User: The target is UPF0225 protein DBZ45_10145 from Actinomycetes: MTEPEPFSGNCPCLSGEQYADCCGRFHSGSADAATAEQLMRSRYSAFVLLHADYLLKTWHPSTRPSELEIDPGLEWRRLDILSVERGGPLDTEGTVEFKAHFRQDGVRGVHHETSRFLRVDRSWYYIDAVAVAVPLYR
The starting binder is an antibody Fv: VH: QVQLVQSGAEVKKPGASVKVSCKAFGYTFTSYYMHWVRQAPGQGLEWVGWINPGNGKTRYAQKFQGRVTMTRDTSISTAYMELSRLRSDDTAVYYCARRYQLPYITILYYWGQGTMVTVSS VL: DIQMTQSPSSVSASVGDRVTIACQASQSIPKWLNWYQQRPGKAPQLLIYKASTLFSGVPSRFSGSGSGTDFTLTINSLQPEDFATYYCQQTYSYPLTFGGGTKLEIK

The two are predicted to dock like this:
Amino acid sequence: MTEPEPFSGNCPCLSGEQYADCCGRFHSGSADAATAEQLMRSRYSAFVLLHADYLLKTWHPSTRPSELEIDPGLEWRRLDILSVERGGPLDTEGTVEFKAHFRQDGVRGVHHETSRFLRVDRSWYYIDAVAVAVPLYR
Amino acid sequence: QVQLVQSGAEVKKPGASVKVSCKAFGYTFTSYYMHWVRQAPGQGLEWVGWINPGNGKTRYAQKFQGRVTMTRDTSISTAYMELSRLRSDDTAVYYCARRYQLPYITILYYWGQGTMVTVSS
Amino acid sequence: DIQMTQSPSSVSASVGDRVTIACQASQSIPKWLNWYQQRPGKAPQLLIYKASTLFSGVPSRFSGSGSGTDFTLTINSLQPEDFATYYCQQTYSYPLTFGGGTKLEIK
Repeated sequence: MTEPEPFSGNCPCLSGEQYADCCGRFHSGSADAATAEQLMRSRYSAFVLLHADYLLKTWHPSTRPSELEIDPGLEWRRLDILSVERGGPLDTEGTVEFKAHFRQDGVRGVHHETSRFLRVDRSWYYIDAVAVAVPLYR
Repeated sequence: QVQLVQSGAEVKKPGASVKVSCKAFGYTFTSYYMHWVRQAPGQGLEWVGWINPGNGKTRYAQKFQGRVTMTRDTSISTAYMELSRLRSDDTAVYYCARRYQLPYITILYYWGQGTMVTVSS
Repeated sequence: DIQMTQSPSSVSASVGDRVTIACQASQSIPKWLNWYQQRPGKAPQLLIYKASTLFSGVPSRFSGSGSGTDFTLTINSLQPEDFATYYCQQTYSYPLTFGGGTKLEIK
């Protein structure tokens, strides 16, 4: 198991906070995401920083793939949270609708997903997408 | 545009090895995993494994572990699959394939033309 | 390993017919399933991913459904170009595995 190099700077999820005070807390394991939106932002940051183990750890076992392929040339540019339904500190399930903008090999795209989340034993987990669209731009 | 061009057909005897090449065009070779899939004549498709051309990391189906080696040469944008200790049931068309540009959703979309490997005594 | 079982192994049908192909996984794979079409002598081509999402440019007469262990591909109003072999493929866990195929032949 290889620990990732410490990332410094603004959190990739664009919360406006420093990484260490934002998603870095979840990636290091010093805190757990308290809401579905927090988990979603932390997973986006993990895609940006290529933290595949964190992505699998926070994926619900019933839907988790055995391993993730993260293309080495994939560049995430921006995350826009569009809506949140439930997923708060008192909820056991919730959804987050987002657009994650990416670039790969000169092609730009937008991963638009409404994701389901479930809380099990006080931990939030990603389940699956209710809807997915990935338009590409030239 | 993306194109994968494979080496030509091979005829081998049992016990030999074969090395199939797959040259990539029209994209940055090191930016995507390369998969290998085979298809015996008249049969279905069988995944062999993948290679990350950027760092050389590989993953093989357990069935092939110990007999398959996947490598690449980034200077010529070429992936290789070598299968050793060949048996008659290794006779198949071997394909290289690259995934489509959909993050974290695995789709084998760009395929090479296939390389027929015949193993006969 | 997750075994993917397709049925039927072959089907004869006429242009204009509706055909349904079944695919069953040996364990739950939620919606991590793709459908491919393969014409003789050609590499497979994607039709549907994530069980039910139609890939761009694929005719709307193709549809996919199911989750967990039981999946179907439906082709409404068959066209001459649809006579091919169809494969399901799970992407839930390694090794990636395909169904045995369903050959669709003209009656």
Where do they meet?

Expert: The light chain (LC) lies along the target loop from Trp59 to Glu67. The heavy chain (HC) meets acidic Glu69, Asp71 and Asp105, and a hydrophobic patch around Phe47, Leu74 and Trp76. Numbering is sequential along each chain, and residues without HC or LC belong to the target. All structures and effects here are a model's predictions, plausible but unmeasured.

User: HC and LC edits follow, each made on the best design so far, the parent. LC Tyr92 rests against Arg64 and hydrogen-bonds to the Arg64 and Ser66 backbones. Does LC Y92D hurt binding?

Expert: No, it is predicted to help, and this becomes the parent. The aspartate leaves Arg64, bonds more extensively with Ser66 and pairs its backbone with that of Glu67. A short polar side chain probably fits this loop more closely.

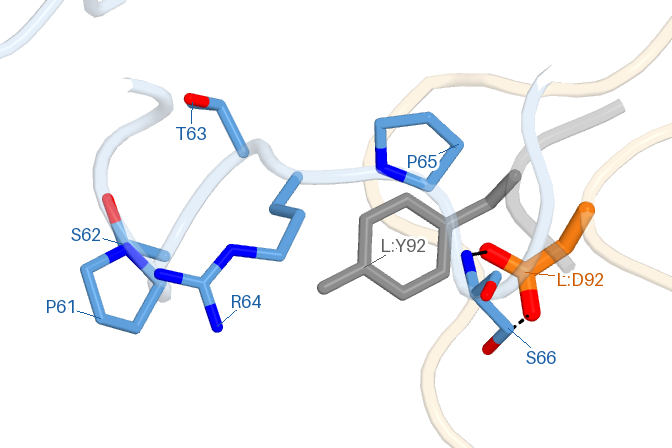
LC Y92D beside Arg64 and Ser66, with the old side chain gray, the new one orange and target residues blue. Here and below, any dashes link polar atoms that lie close in one sampled model; a bond that most other predictions lack is treated as absent in the text.

User: HC Ile105 has no lasting target contact. Is HC I105P favourable or unfavourable?

Expert: Strongly unfavourable in the prediction, which yields no reliable complex. Proline restricts the backbone and may distort CDR-H3, displacing neighbours that do touch the target.

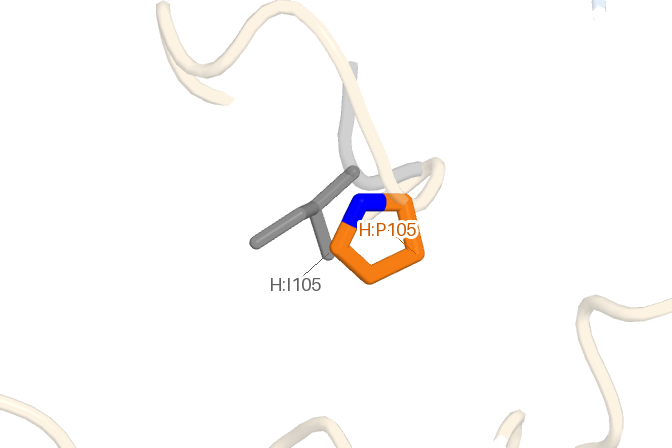
HC I105P, with no target residue near enough to draw.

User: LC Ser93 sits against Glu67. Does LC S93F leave affinity intact?

Expert: No, predicted affinity drops sharply, and the binder's placement becomes uncertain. The ring may be too bulky where CDR-L3 runs close to the target backbone.

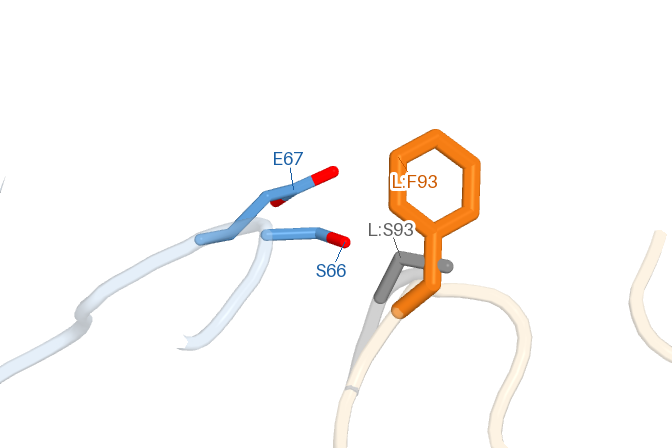
LC S93F beside Ser66 and Glu67.

User: HC Tyr27 grazes Asp105, and LC Pro30 leans on Thr63. Do HC Y27K and LC P30Q together hurt binding?

Expert: Yes, modelled binding suffers badly. No dependable arrangement emerges, and this trial cannot apportion blame between the edits.

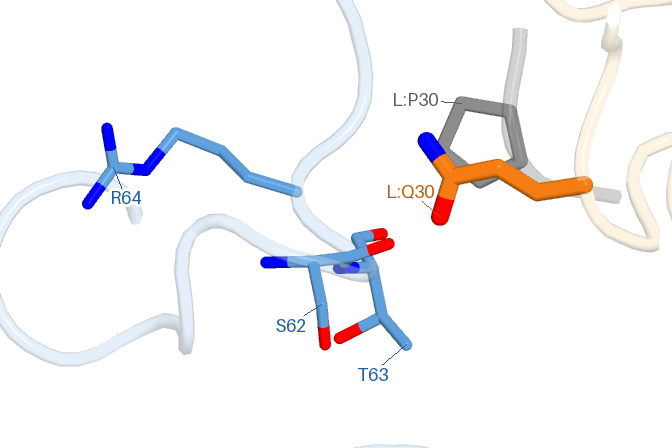
LC P30Q, one edit of the pair, near Ser62, Thr63 and Arg64.

User: Is LC P30Q alone, at that Thr63 contact, favourable or unfavourable?

Expert: Strongly unfavourable, the model suggests, again without a trustworthy complex. This edit suffices to explain the paired loss, though it does not clear HC Y27K. Proline may hold CDR-L1 in shape against the target loop.

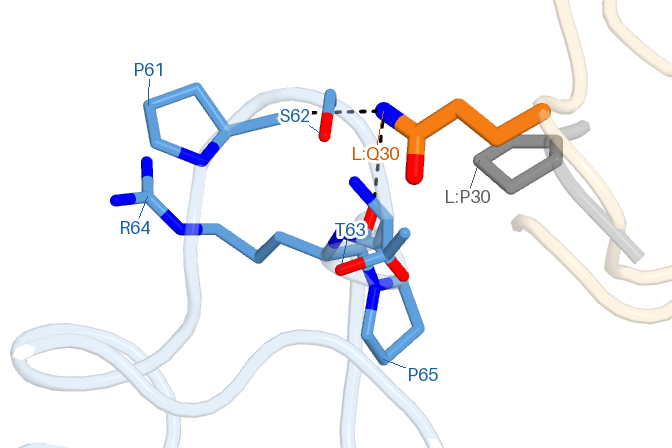
LC P30Q beside the loop from Pro61 to Pro65.

User: LC Asp92 hydrogen-bonds with Ser66 and Glu67 and nestles against Ser66. Does LC D92N leave affinity intact?

Expert: No, computed affinity drops. Asparagine keeps those bonds but loses the packing, while LC Ser93 and LC Tyr94 lose contacts with Glu67. The negative charge may matter, perhaps because Arg64 is nearby.

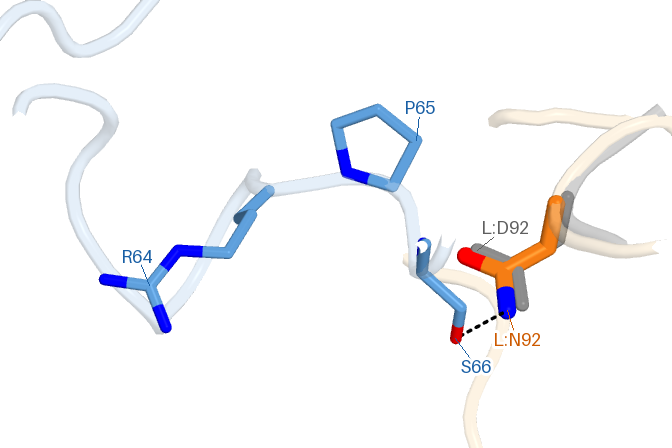
LC D92N beside Arg64, Pro65 and Ser66.

User: HC Tyr33 lies against Glu69. Does HC Y33R hurt binding?

Expert: No, predicted binding is essentially unchanged, so the parent stays. Arginine keeps the contact and adds a salt bridge to Glu69, a gain possibly cancelled by the cost of ordering and desolvating it.

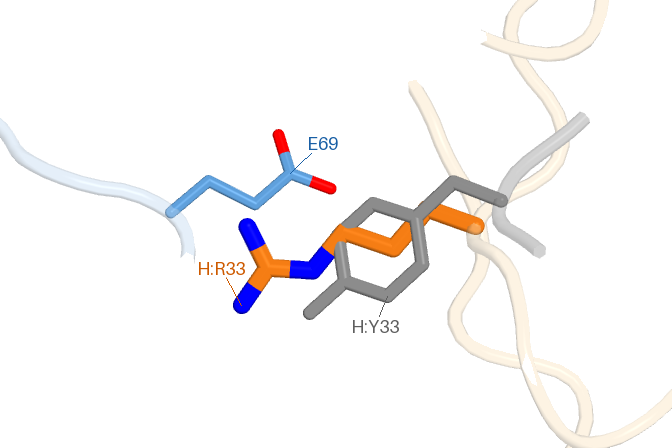
HC Y33R beside Glu69.

User: HC Tyr104 touches Phe47 and Trp59 and hydrogen-bonds to Glu113. Is HC Y104L favourable or unfavourable?

Expert: Unfavourable, as modelled. Leucine still reaches both rings but cannot bond to Glu113, suggesting that hydrophobicity alone does not replace tyrosine's ring and hydroxyl.

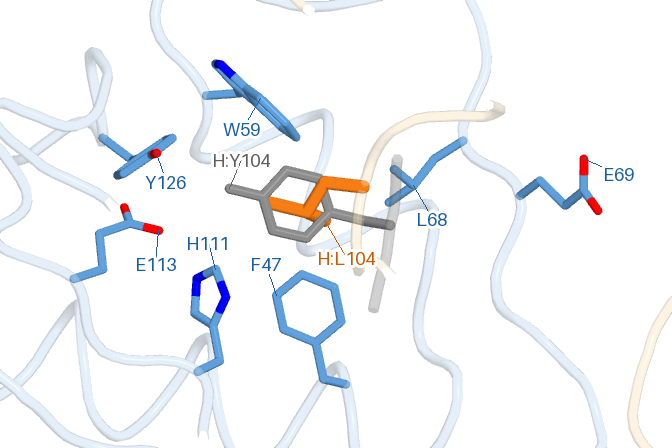
HC Y104L among Phe47, Trp59, His111 and Glu113.

User: HC Phe29 makes no consistent contact with the target. Does HC F29L leave affinity intact?

Expert: Predicted affinity actually increases, and the edit is carried forward. Leucine also stays off the target, although HC Asn52 now meets Pro72. The contacts offer no direct explanation; the loops may settle differently.

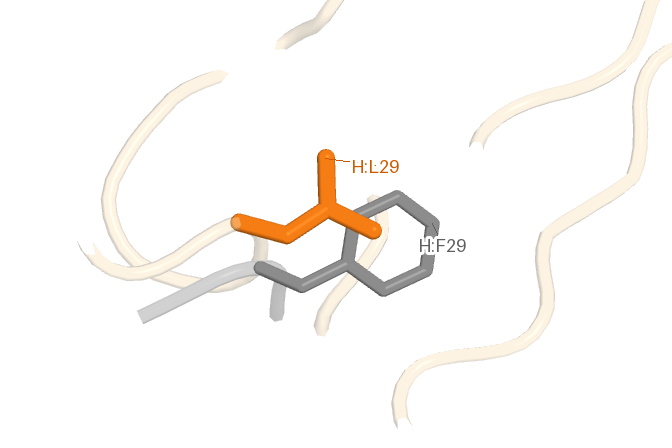
HC F29L, with no target residue within drawing range.

User: HC Gln101 touches Leu136, while LC Tyr94 hydrogen-bonds to Glu69 and, through its backbone, Glu67. Do HC Q101T and LC Y94K hurt binding?

Expert: No, they are expected to help, and both join the parent. Threonine rests on target Phe102. Lysine keeps the backbone bond, lies along Glu67 and forms a salt bridge with Glu69, which HC Trp50 and HC Arg59 now also engage. These gains may outweigh losses such as HC Tyr104's bond to Glu113, but this trial credits neither edit alone.

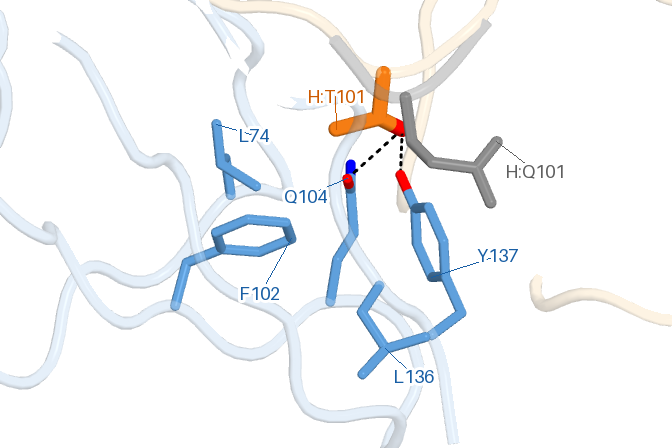
HC Q101T near target Phe102, Gln104 and Leu136.

User: HC Tyr32 touches and hydrogen-bonds to Gln104, and HC Thr101 contacts target Phe102. Is HC Y32S with HC T101W favourable or unfavourable?

Expert: Neither; the prediction looks neutral, and the parent stands. Serine bonds to Asp71 and tryptophan spreads over target Leu74, Phe102 and Leu136, but HC Arg99 loses its salt bridge to Asp71. Gains and losses plausibly balance.

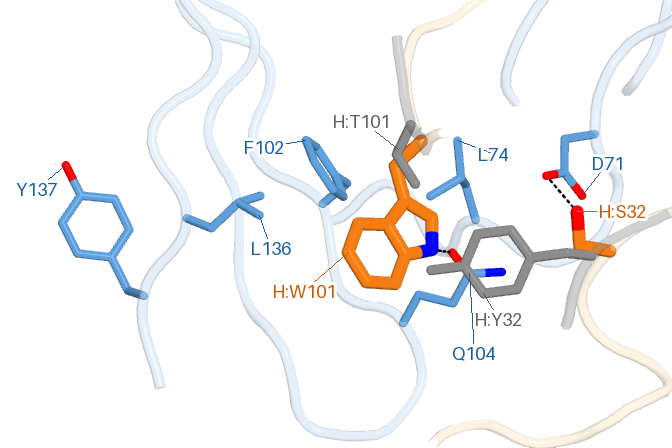
HC Y32S and HC T101W near target Asp71, Leu74, Phe102 and Leu136.

User: HC Leu102 has no stable target contact in this parent. Does HC L102F leave affinity intact?

Expert: Computed affinity in fact rises, making this the parent. Phenylalanine reaches His111, Val132 and Val134, and HC Tyr104 regains its Glu113 bond. The larger ring probably covers surface that leucine cannot, outweighing the lost salt bridge between HC Arg99 and Asp71.

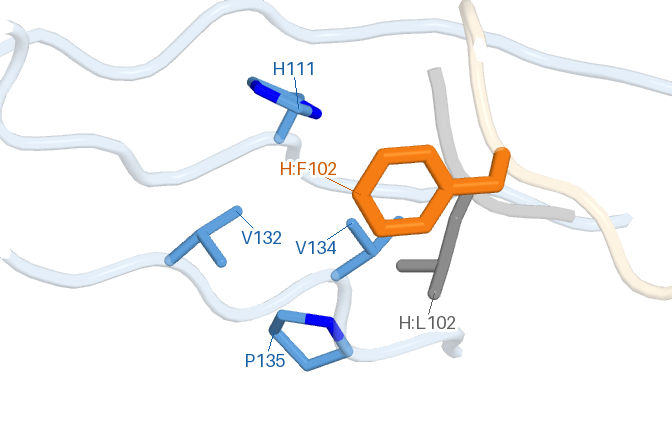
HC L102F beside His111, Val132 and Val134.

User: LC Lys94 contacts Glu67 and pairs with the charge of Glu69. Does reverting it, LC K94Y, hurt binding?

Expert: Yes, it hurts predicted binding. Tyrosine trades the salt bridge for a hydrogen bond and loses the packing against Glu67, while some CDR-H3 contacts lapse too. This isolates a benefit from lysine, probably its charge beside the glutamates.

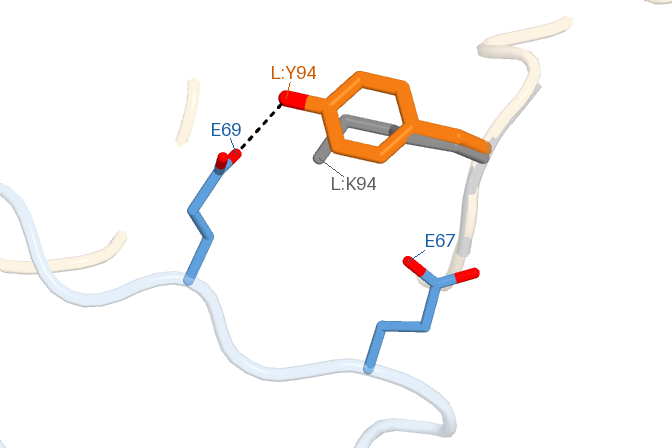
LC K94Y beside Glu67 and Glu69.

User: HC Arg59 forms salt bridges with Glu67 and Glu69, and LC Ser93 touches Glu67. Is HC R59S with LC S93A favourable or unfavourable?

Expert: Unfavourable, by prediction. Alanine still touches Glu67, whereas HC Ser59 loses hold of the target. The missing salt bridges are the likelier cause, though neither edit is tested alone.

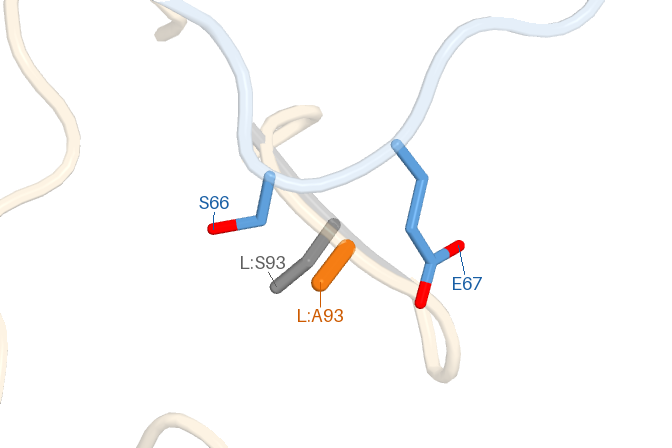
LC S93A beside Ser66 and Glu67.

User: HC Tyr104 now contacts Phe47, Trp59 and His111 and bonds to Glu113. Does HC Y104Q leave affinity intact?

Expert: No, modelled affinity falls steeply. Glutamine retains only Phe47, and HC Phe102 loses His111 and Val132. A flexible polar side chain seems a poor match for this aromatic pocket.

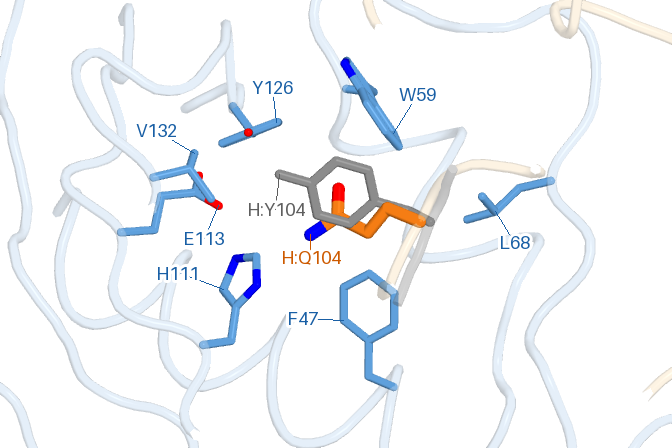
HC Y104Q among Phe47, Trp59, His111 and Glu113.

User: Which design is best overall?

Expert: The one carrying HC F29L, Q101T and L102F with LC Y92D and Y94K. It is predicted to bind far better than the start, with a confidently modelled interface.
Its sequence is: VH: QVQLVQSGAEVKKPGASVKVSCKAFGYTLTSYYMHWVRQAPGQGLEWVGWINPGNGKTRYAQKFQGRVTMTRDTSISTAYMELSRLRSDDTAVYYCARRYTFPYITILYYWGQGTMVTVSS VL: DIQMTQSPSSVSASVGDRVTIACQASQSIPKWLNWYQQRPGKAPQLLIYKASTLFSGVPSRFSGSGSGTDFTLTINSLQPEDFATYYCQQTDSKPLTFGGGTKLEIK

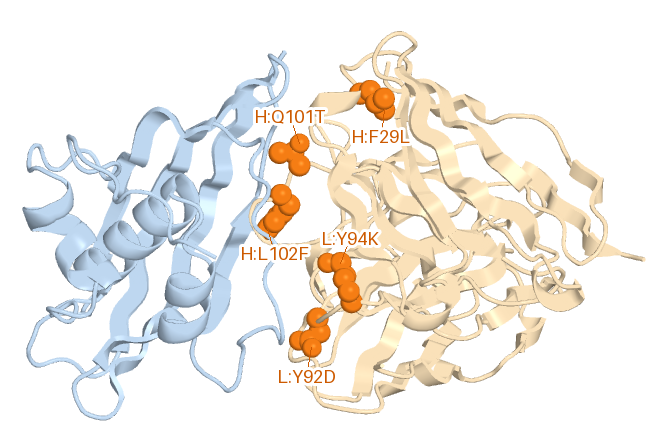
The final complex, with the target pale blue, the binder pale orange and side chains that differ from the start as orange spheres.

User: What does this target want from a binder?

Expert: The predictions favour aromatic rings in CDR-H3: HC Tyr104 against Phe47 and Trp59, its hydroxyl available to Glu113, and HC Phe102 over His111, Val132 and Val134. They favour positive charge facing Glu67 and Glu69, from LC Lys94 and probably HC Arg59, and the short, acidic LC Asp92 along Ser66. HC Leu29 appears to help indirectly, while HC positions 33 and 101 seem more tolerant.

They disfavour proline at HC position 105, a bulky ring at LC position 93, glutamine in place of LC Pro30, and losing the ring of HC Tyr104. An extra salt bridge or broader packing does not by itself ensure better predicted binding.